# Nanobody variants against an RNA-binding S4 domain-containing protein

The target is an RNA-binding S4 domain-containing protein from a candidate division TA06 bacterium.

Target sequence: MRLDLFLKTSRLIRKRTFAKKVCDAGLVKVDGQNARPAKEIREGQTISIQTPTRLLEVKVVRIPKGNVSKNDAVSLYQIIKDEYQE

Starting nanobody, numbered sequentially along the chain: QVQLQESGGGLVQAGGSLRLSCAASGSISSLERMGWYRQAPGKQRELVAAIFSNGRTNYANSVKGRFTISRDNAANTVYLQMNSLKPEDTAVYYCNVPPDVSVFDPNHYWGQGTQVTVSS

The two are predicted to dock like this:
């Protein structure tokens, strides 16, 4: 599954077009490396998302075949780190 | 609008225990996730534990095996049982209820915080 589609499907970023913009801005890393929207995501990889106010790191638990419910989306990943800057 | 009230903080000796509570009230449409964060002076506010509506939990590595998060869905209340406390656990503890799990949602609800101080 593409990184941008995974970010949308997991609901970590609501819109796929915005997920692409965030990746293109260099705000998303996979296993510590900046990642393009088209990068293939695999189970066990770490995705980090850095905003001006937040650092979220998640481990990919499951790659879905398609869209998932809101409740199932939280089961696709495990939060490793979540930090807020005031 | 959601209002959060934390309680249960205080001063405790190393090895001791505390139980934090956070009651959510107001315009609550969905509580997918409730969580505890903490902030020590000069540090960023960091996740301690989260519990999802499906019962799934996440813990920071530094607290695994010592802290337990739980929730009472009928009361919209989340708890943090903190055992084997260390001086490094000293921080203000904040309850958090995001209206959405999205990374870019600015509408996170935070309590005022409760101080936990662990003396050696």
């Amino acid at each position: 599954m593409r990184l941008d589609l995974f970010l949308k499907t997991s609901r970590l970023i609501r819109k796929r077009t915005f997920a692409k913009k965030v990746c293109d801005a260099g705000l998303v890393k996979v296993d510590g490396q900046n990642a393009r929207p088209a990068k293939e995501i695999r189970e066990g990889q770490t995705i980090s998302i850095q905003t001006p106010t937040r650092l979220l790191e998640v481990k990919v638990v499951r790659i879905p075949k398609g869209n998932v419910s809101k409740n199932d989306a939280v089961s696709l990943y495990q939060i490793i780190k979540d930090e807020y800057q005031e | 609008q959601v209002q959060l009230q934390e309680s249960g903080g205080g001063l405790v000796q190393a090895g001791g225990s505390l139980r934090l509570s956070c009651a959510a009230s107001g315009s609550i449409s969905s509580l997918e996730r409730m969580g505890w964060y903490r902030q020590a002076p000069g540090k960023q506010r960091e996740l301690v534990a989260a519990i999802f509506s499906n019962g799934r939990t996440n813990y920071a590595n530094s607290v695994k095996g010592r802290f337990t998060i739980s929730r009472d869905n009928a009361a919209n209340t989340v708890y943090l049982q903190m055992n084997s406390l260390k001086p490094e656990d000293t921080a203000v503890y904040y309850c958090n209820v995001p209206p959405d799990v999205s990374v870019f949602d600015p509408n996170h609800y935070w309590g005022q915080g409760t101080q936990v101080t662990v003396s050696s």

All structures and binding effects here came from computation rather than measurement.

## 1. Variant in CDR1

Glu32→Phe left predicted binding about the same, so the starting design remained the current lead. Glutamate had packed against the target's Lys70 and formed a salt bridge with it. Phenylalanine gave up the charge pair but also reached Asn71 and Val74, apparently an even trade.

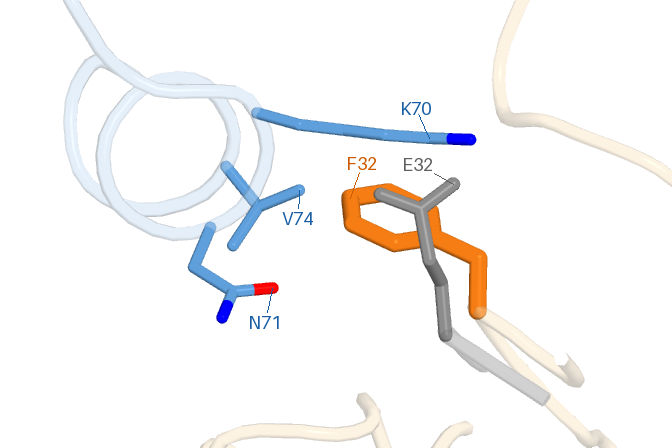
Glu32→Phe beside target Lys70, Asn71 and Val74, with the old side chain gray, the new one orange and target residues blue. Here and below, any dashes link polar atoms that lie close in one sampled model; a bond that most other predictions lack is treated as absent in the text.

## 2. Variant in CDR3

Pro99→Phe had no appreciable predicted effect and was set aside. Neither proline nor the larger aromatic ring made lasting contact with the target.

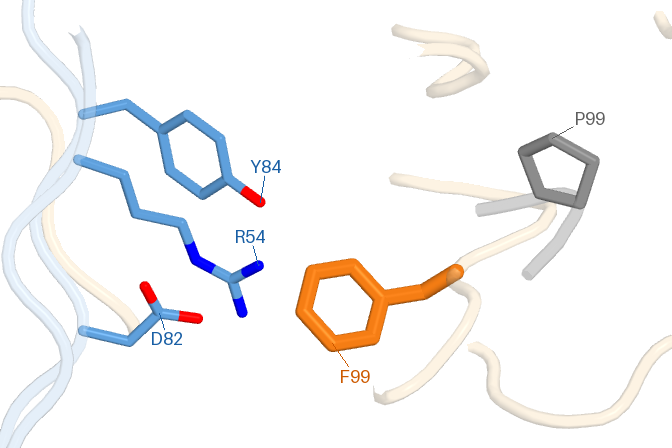
Pro99→Phe near target Arg54, Asp82 and Tyr84, with the old binder overlaid on the new pose.

## 3. Variant in CDR2 and CDR3

With Phe52→Pro, Asn54→Asp and Asp105→Gly, the variant scored below the current lead and was dropped. Proline lost the ring's packing on target Val74, and the faint contacts at binder positions 54 and 105 disappeared. The binder's Arg33 also lost its salt bridge to Asp82. Uncovering hydrophobic Val74 plausibly contributed.

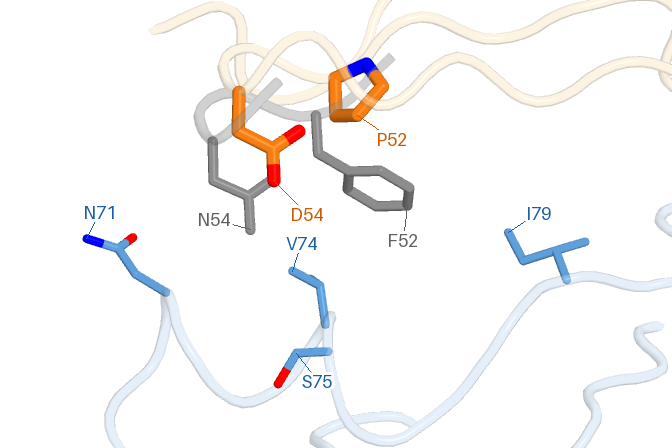
Asn54→Asp and Phe52→Pro near target Asn71, Val74, Ser75 and Ile79.

## 4. Variant in CDR3

Pro99→Phe, Asp105→Ser and His108→Gln together strengthened predicted binding, and this variant became the current lead. Phe99 and Ser105 made no sustained target contact, while Gln108 only grazed Tyr84, to which histidine had hydrogen-bonded. These local contacts did not explain the gain. New hydrogen bonds from the binder's Thr57 backbone and Asn58 to target Gln78 may have helped.

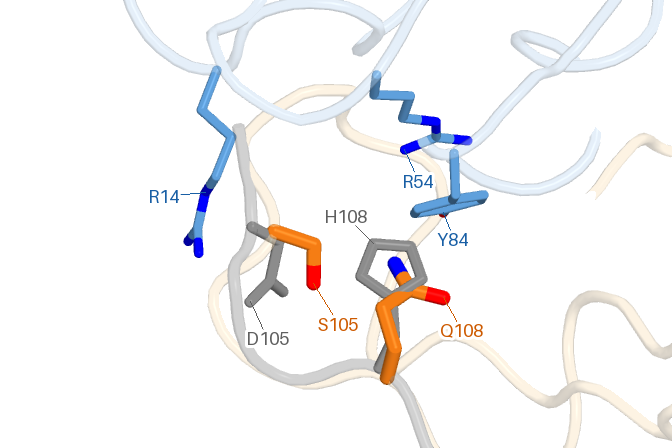
His108→Gln and Asp105→Ser near target Arg14, Arg54 and Tyr84.

## 5. Variant in CDR3

Val101→Thr scored level with the current lead and was not kept. Both similarly shaped side chains only brushed the target's Arg11, Leu12, Val74 and Tyr77, so the added hydroxyl seemed to matter little.

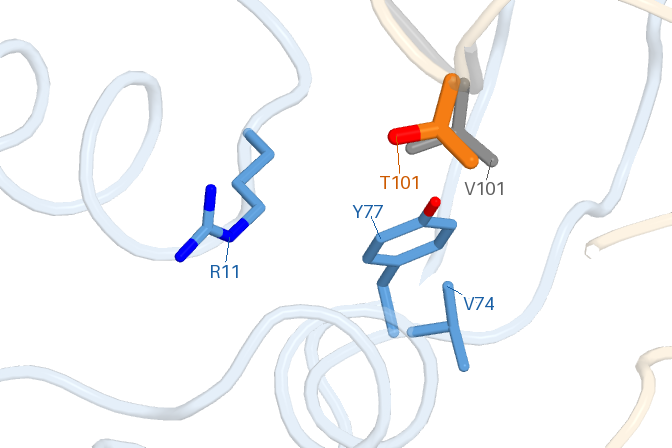
Val101→Thr near target Arg11, Val74 and Tyr77.

## 6. Variant in CDR3

The predicted effect of Val103→Ile was neutral, and valine stayed. Isoleucine preserved the backbone hydrogen bonds to target Leu12 and Arg54, along with packing on Ile49, Arg54 and Leu56. Either branched hydrophobic side chain appeared to fit.

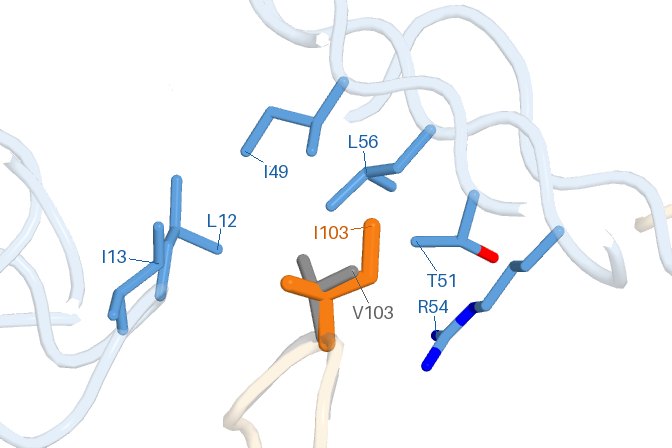
Val103→Ile among target Leu12, Ile13, Ile49, Thr51, Arg54 and Leu56.

## 7. Variant in CDR2 and CDR3

Predicted binding was weaker with Phe52→Trp, Asn58→Ser and Phe104→Ala, which were not adopted. Phe104 had packed against the target's Ile13, Phe18, Val22, Ile49 and Thr51, whereas alanine reached only Phe18. Serine lost asparagine's hydrogen bond to Gln78 and most of its packing. These losses probably outweighed any benefit from Trp52 extending beyond target Val74 to Ile79.

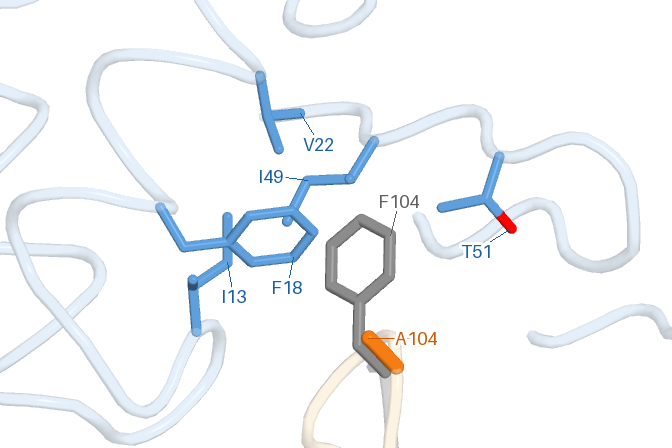
Phe104→Ala facing target Ile13, Phe18, Val22, Ile49 and Thr51.

## 8. Variant in CDR2 and CDR3

Phe52→Leu, Asp100→Trp and Phe104→Leu scored far below the current lead and were discarded. Leu52 still packed on target Val74, but Trp100 gave up aspartate's salt bridge to Arg14, and Leu104 retained only Phe18 and Thr51. Losing a charge pair and hydrophobic coverage together was a likely cause, though their shares could not be separated.

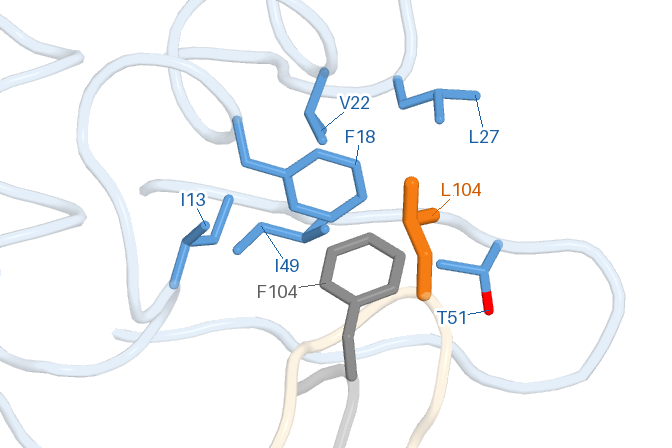
Phe104→Leu facing target Ile13, Phe18, Val22, Leu27, Ile49 and Thr51.

## 9. Variant in CDR2

On its own, Phe52→Val had a negative predicted effect, so phenylalanine stayed. Valine still packed on target Val74, but neighboring binder residues rearranged their contacts around Ser75. A broad ring may cover this helical surface better than a short branched side chain.

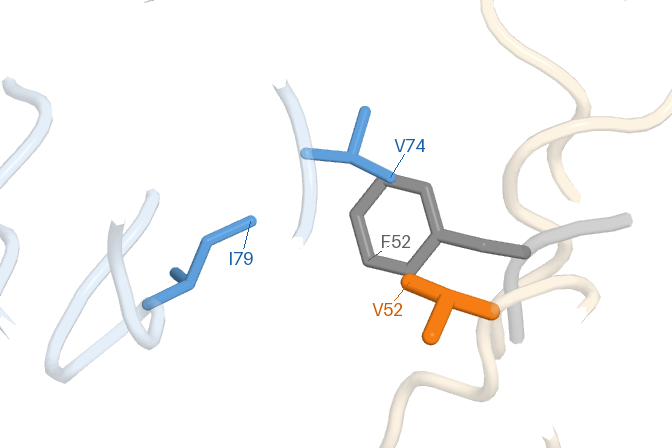
Phe52→Val beside target Val74 and Ile79.

## 10. Variant in CDR2 and CDR3

Combining Phe52→Trp, Arg56→Ile and Val101→Thr gave stronger predicted binding, and all were carried into a new lead. Trp52 kept the packing on target Val74. Ile56 packed on Ser75 but lacked arginine's hydrogen bonds to Gln78 and the Tyr77 backbone. Thr101 remained peripheral and had been neutral alone. This suggested that a more hydrophobic CDR2 suited the helix, without singling out either replacement there.

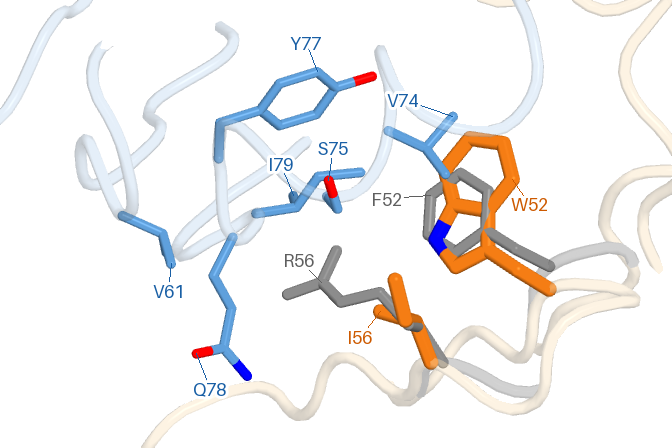
Arg56→Ile and Phe52→Trp near target Val61, Val74, Ser75, Tyr77, Gln78 and Ile79.

## 11. Variant in CDR3

Val103→Met, Phe104→Trp and Asn107→Gln made little difference to predicted binding and were not retained. Met103 shifted its backbone pairing from target Leu12 to Arg11, and Trp104 took over at Leu12. Tryptophan left Phe18 and Val22 but gained Ile49, Arg54 and Leu56, so the loop seemed to exchange comparable contacts. Binder position 107 stayed clear of the target.

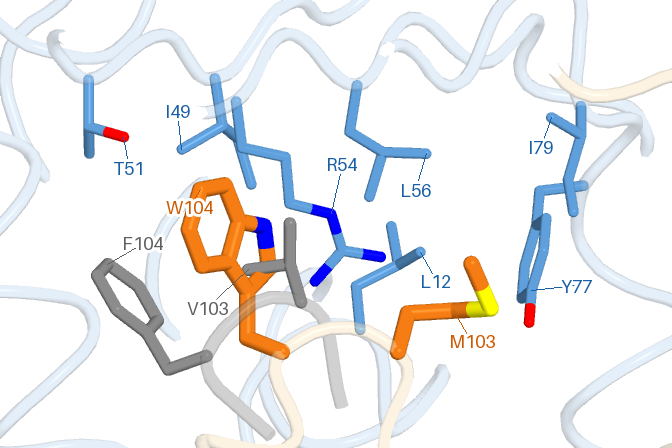
Val103→Met and Phe104→Trp among target Leu12, Ile49, Thr51, Arg54, Leu56, Tyr77 and Ile79.

## 12. Variant in CDR2 and CDR3

The current lead stayed after Thr57→Arg, Ser102→Gly and Phe104→Val scored about even with it. Arg57 lost the backbone hydrogen bond to target Gln78. Val104 lost Phe18 but held Ile13, Val22 and Thr51, and the binder's Val103 no longer paired with Leu12. New backbone hydrogen bonds, from Gly102 to target Arg14 and Val104 to Arg54, may have compensated.

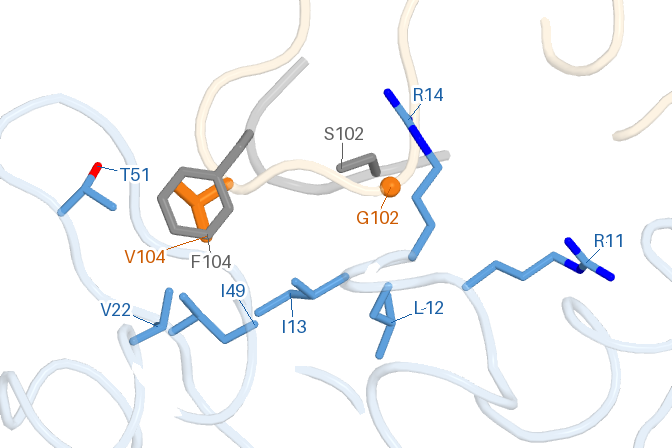
Phe104→Val and Ser102→Gly near target Arg11, Leu12, Ile13, Arg14, Val22, Ile49 and Thr51.

## 13. Variant in CDR2 and CDR3

Asn54→Asp, Tyr59→Phe and Asp100→Ser weakened predicted binding and were dropped. Binder positions 54 and 59 had only marginal contacts before and after. The clearest loss was the salt bridge from Asp100 to target Arg14, which short, uncharged serine could not replace.

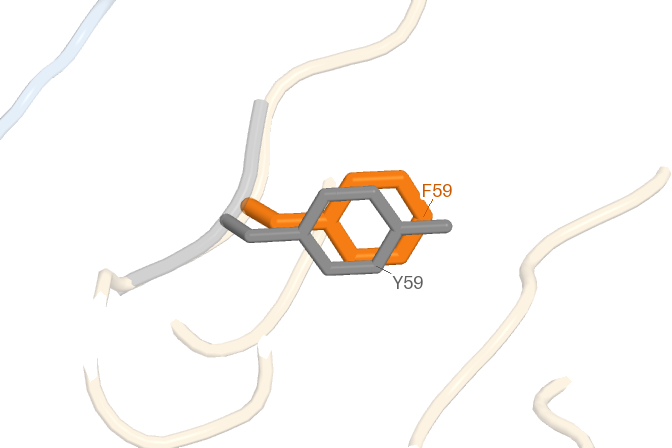
Tyr59→Phe, with no target residue near enough to be drawn.

## 14. Variant in CDR3

Pro98→Gln scored above the current lead and took its place. Proline had made no persistent contact, and glutamine only skimmed target Arg54 and Tyr84. Elsewhere, the binder's Gln108 gained a hydrogen bond to Tyr84, and its Asn54 gained one to the Asn71 backbone. Removing proline's constraint may have let the loop settle more favorably.

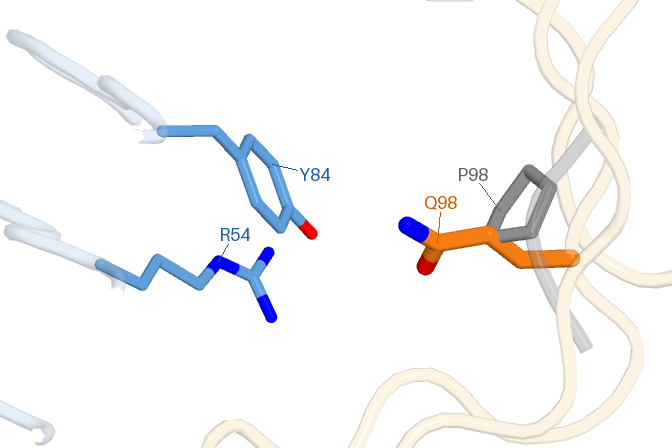
Pro98→Gln near target Arg54 and Tyr84.

## 15. Variant in CDR2 and CDR3

For Asn58→His, Val103→Ile and Ser105→Glu, the predicted effect was negative, and the current lead stood. His58 hydrogen-bonded to the target's Ile79 backbone instead of Gln78, and binder Thr57 also lost its bond to Gln78. Glu105 traded a backbone hydrogen bond to Arg14 for packing on Phe18, an awkward partner for a charge. Ile103 lost Ile49 but had earlier been neutral alone, making the other replacements likelier causes.

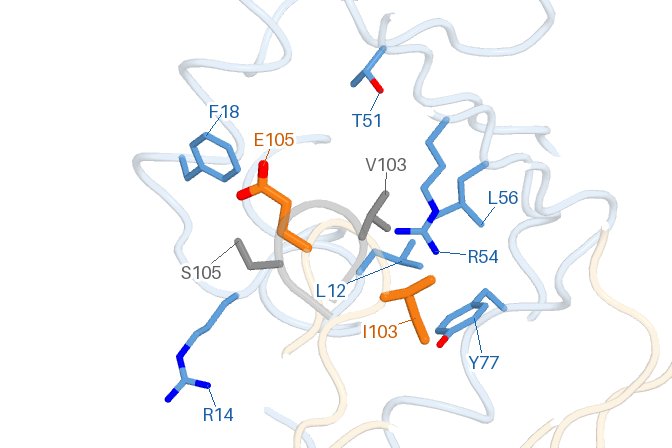
Val103→Ile and Ser105→Glu near target Leu12, Arg14, Phe18, Thr51, Arg54, Leu56 and Tyr77.

## 16. Variant in CDR3

Predicted binding held steady with Ser102→Gln, Phe104→Tyr and Ser105→Thr, and none was kept. Both serines' hydrogen bonds to target Arg14 disappeared. Tyr104 preserved most of phenylalanine's packing, apart from Ile13, and added a hydrogen bond to the Gln50 backbone, possibly offsetting those losses.

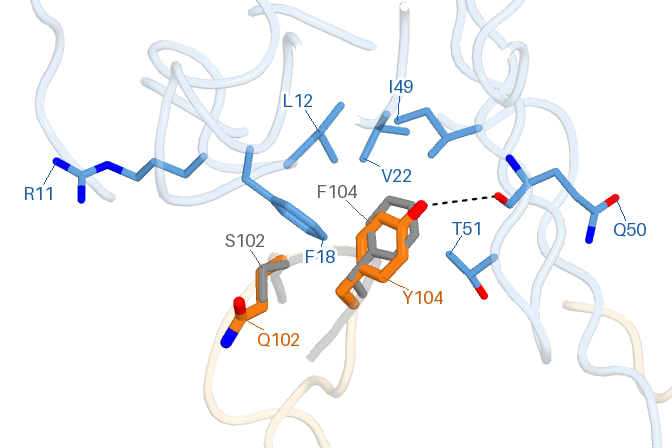
Phe104→Tyr and Ser102→Gln near target Arg11, Leu12, Phe18, Val22, Ile49, Gln50 and Thr51.

## 17. Variant in CDR2

Asn58→Asp scored much like the current lead, so asparagine remained. The similarly sized aspartate kept the hydrogen bond to target Gln78 and the packing on Ile79. An added bond to the Ile79 backbone and a salt bridge from binder Arg33 to Asp82 brought no evident gain.

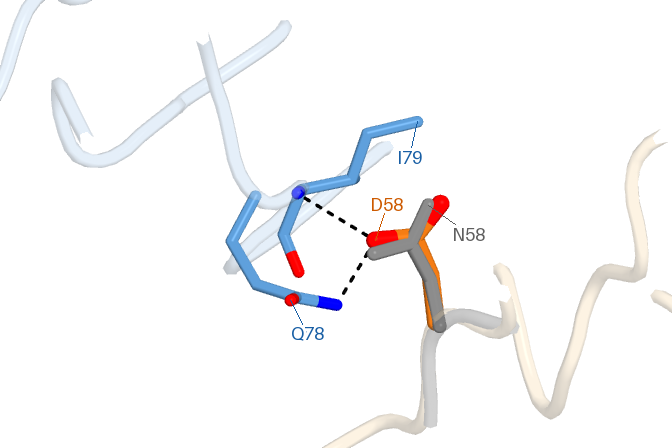
Asn58→Asp beside target Gln78 and Ile79.

## 18. Variant in CDR2 and CDR3

Ile56→Asn, Asn58→Leu and Gln98→Leu made predicted binding much weaker and were discarded. Polar Asn56 lost isoleucine's packing on target Val74 and Ser75. Nonpolar Leu58 still packed on Ile79 but could not hydrogen-bond to Gln78, and Leu98 made no lasting contact. The binder's Asn54 and Thr57 lost hydrogen bonds too, suggesting that CDR2 had loosened as a whole.

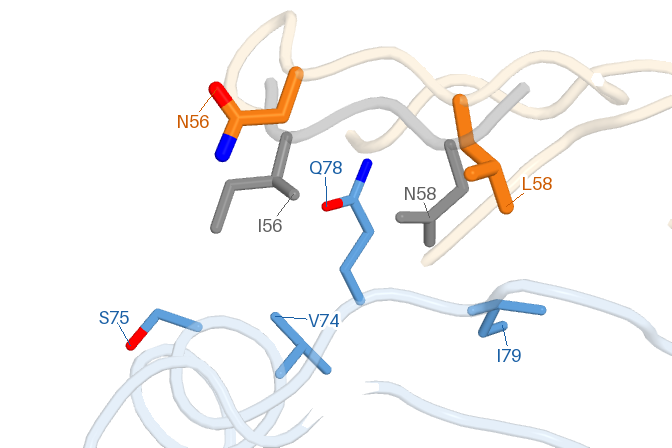
Asn58→Leu and Ile56→Asn near target Val74, Ser75, Gln78 and Ile79.

## The final design and what the target favors

Variant 14 was the best overall and scored far above the start, with a confidently predicted interface. It carried Phe52→Trp, Arg56→Ile, Pro98→Gln, Pro99→Phe, Val101→Thr, Asp105→Ser and His108→Gln.

Final sequence: QVQLQESGGGLVQAGGSLRLSCAASGSISSLERMGWYRQAPGKQRELVAAIWSNGITNYANSVKGRFTISRDNAANTVYLQMNSLKPEDTAVYYCNVQFDTSVFSPNQYWGQGTQVTVSS

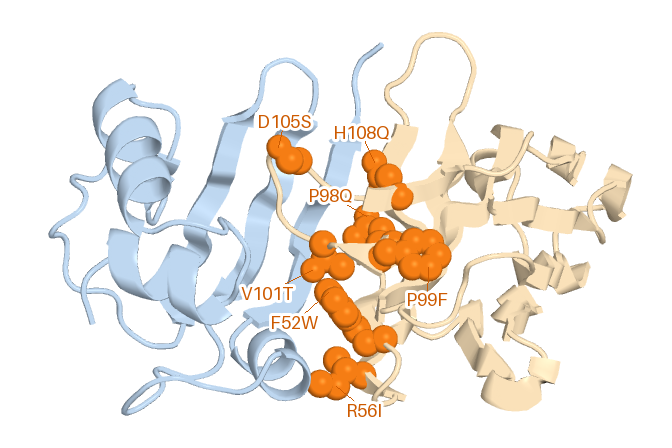
The final complex, with the target pale blue, the binder pale orange and side chains that differ from the start as orange spheres.

In CDR3, the predictions favored hydrophobic residues at binder positions 103 and 104, against the target patch spanning Leu12, Ile13, Phe18, Val22, Ile49 and Leu56. Valine or isoleucine suited 103. At 104, phenylalanine gave broad coverage, and tyrosine, tryptophan and valine were tolerated alongside other replacements. Acidic Asp100 paired with target Arg14, and glutamine was preferred over proline at binder position 98.

In CDR2, the predictions favored an aromatic residue at 52 and, together with it, isoleucine at 56, covering target Val74 and Ser75. Position 58 suited asparagine or aspartate, both able to hydrogen-bond to target Gln78. The framework was never varied, but the binder's Tyr37, Arg45, Leu47 and Trp110 held the target's terminal strand around Asp82 and Tyr84.

The clearest replacement to avoid was valine at binder position 52. Weaker predicted binding also accompanied removal of Asp100, alanine or leucine at 104, aspartate at 54, asparagine at 56, and serine, histidine or leucine at 58, although these were tested only in combinations.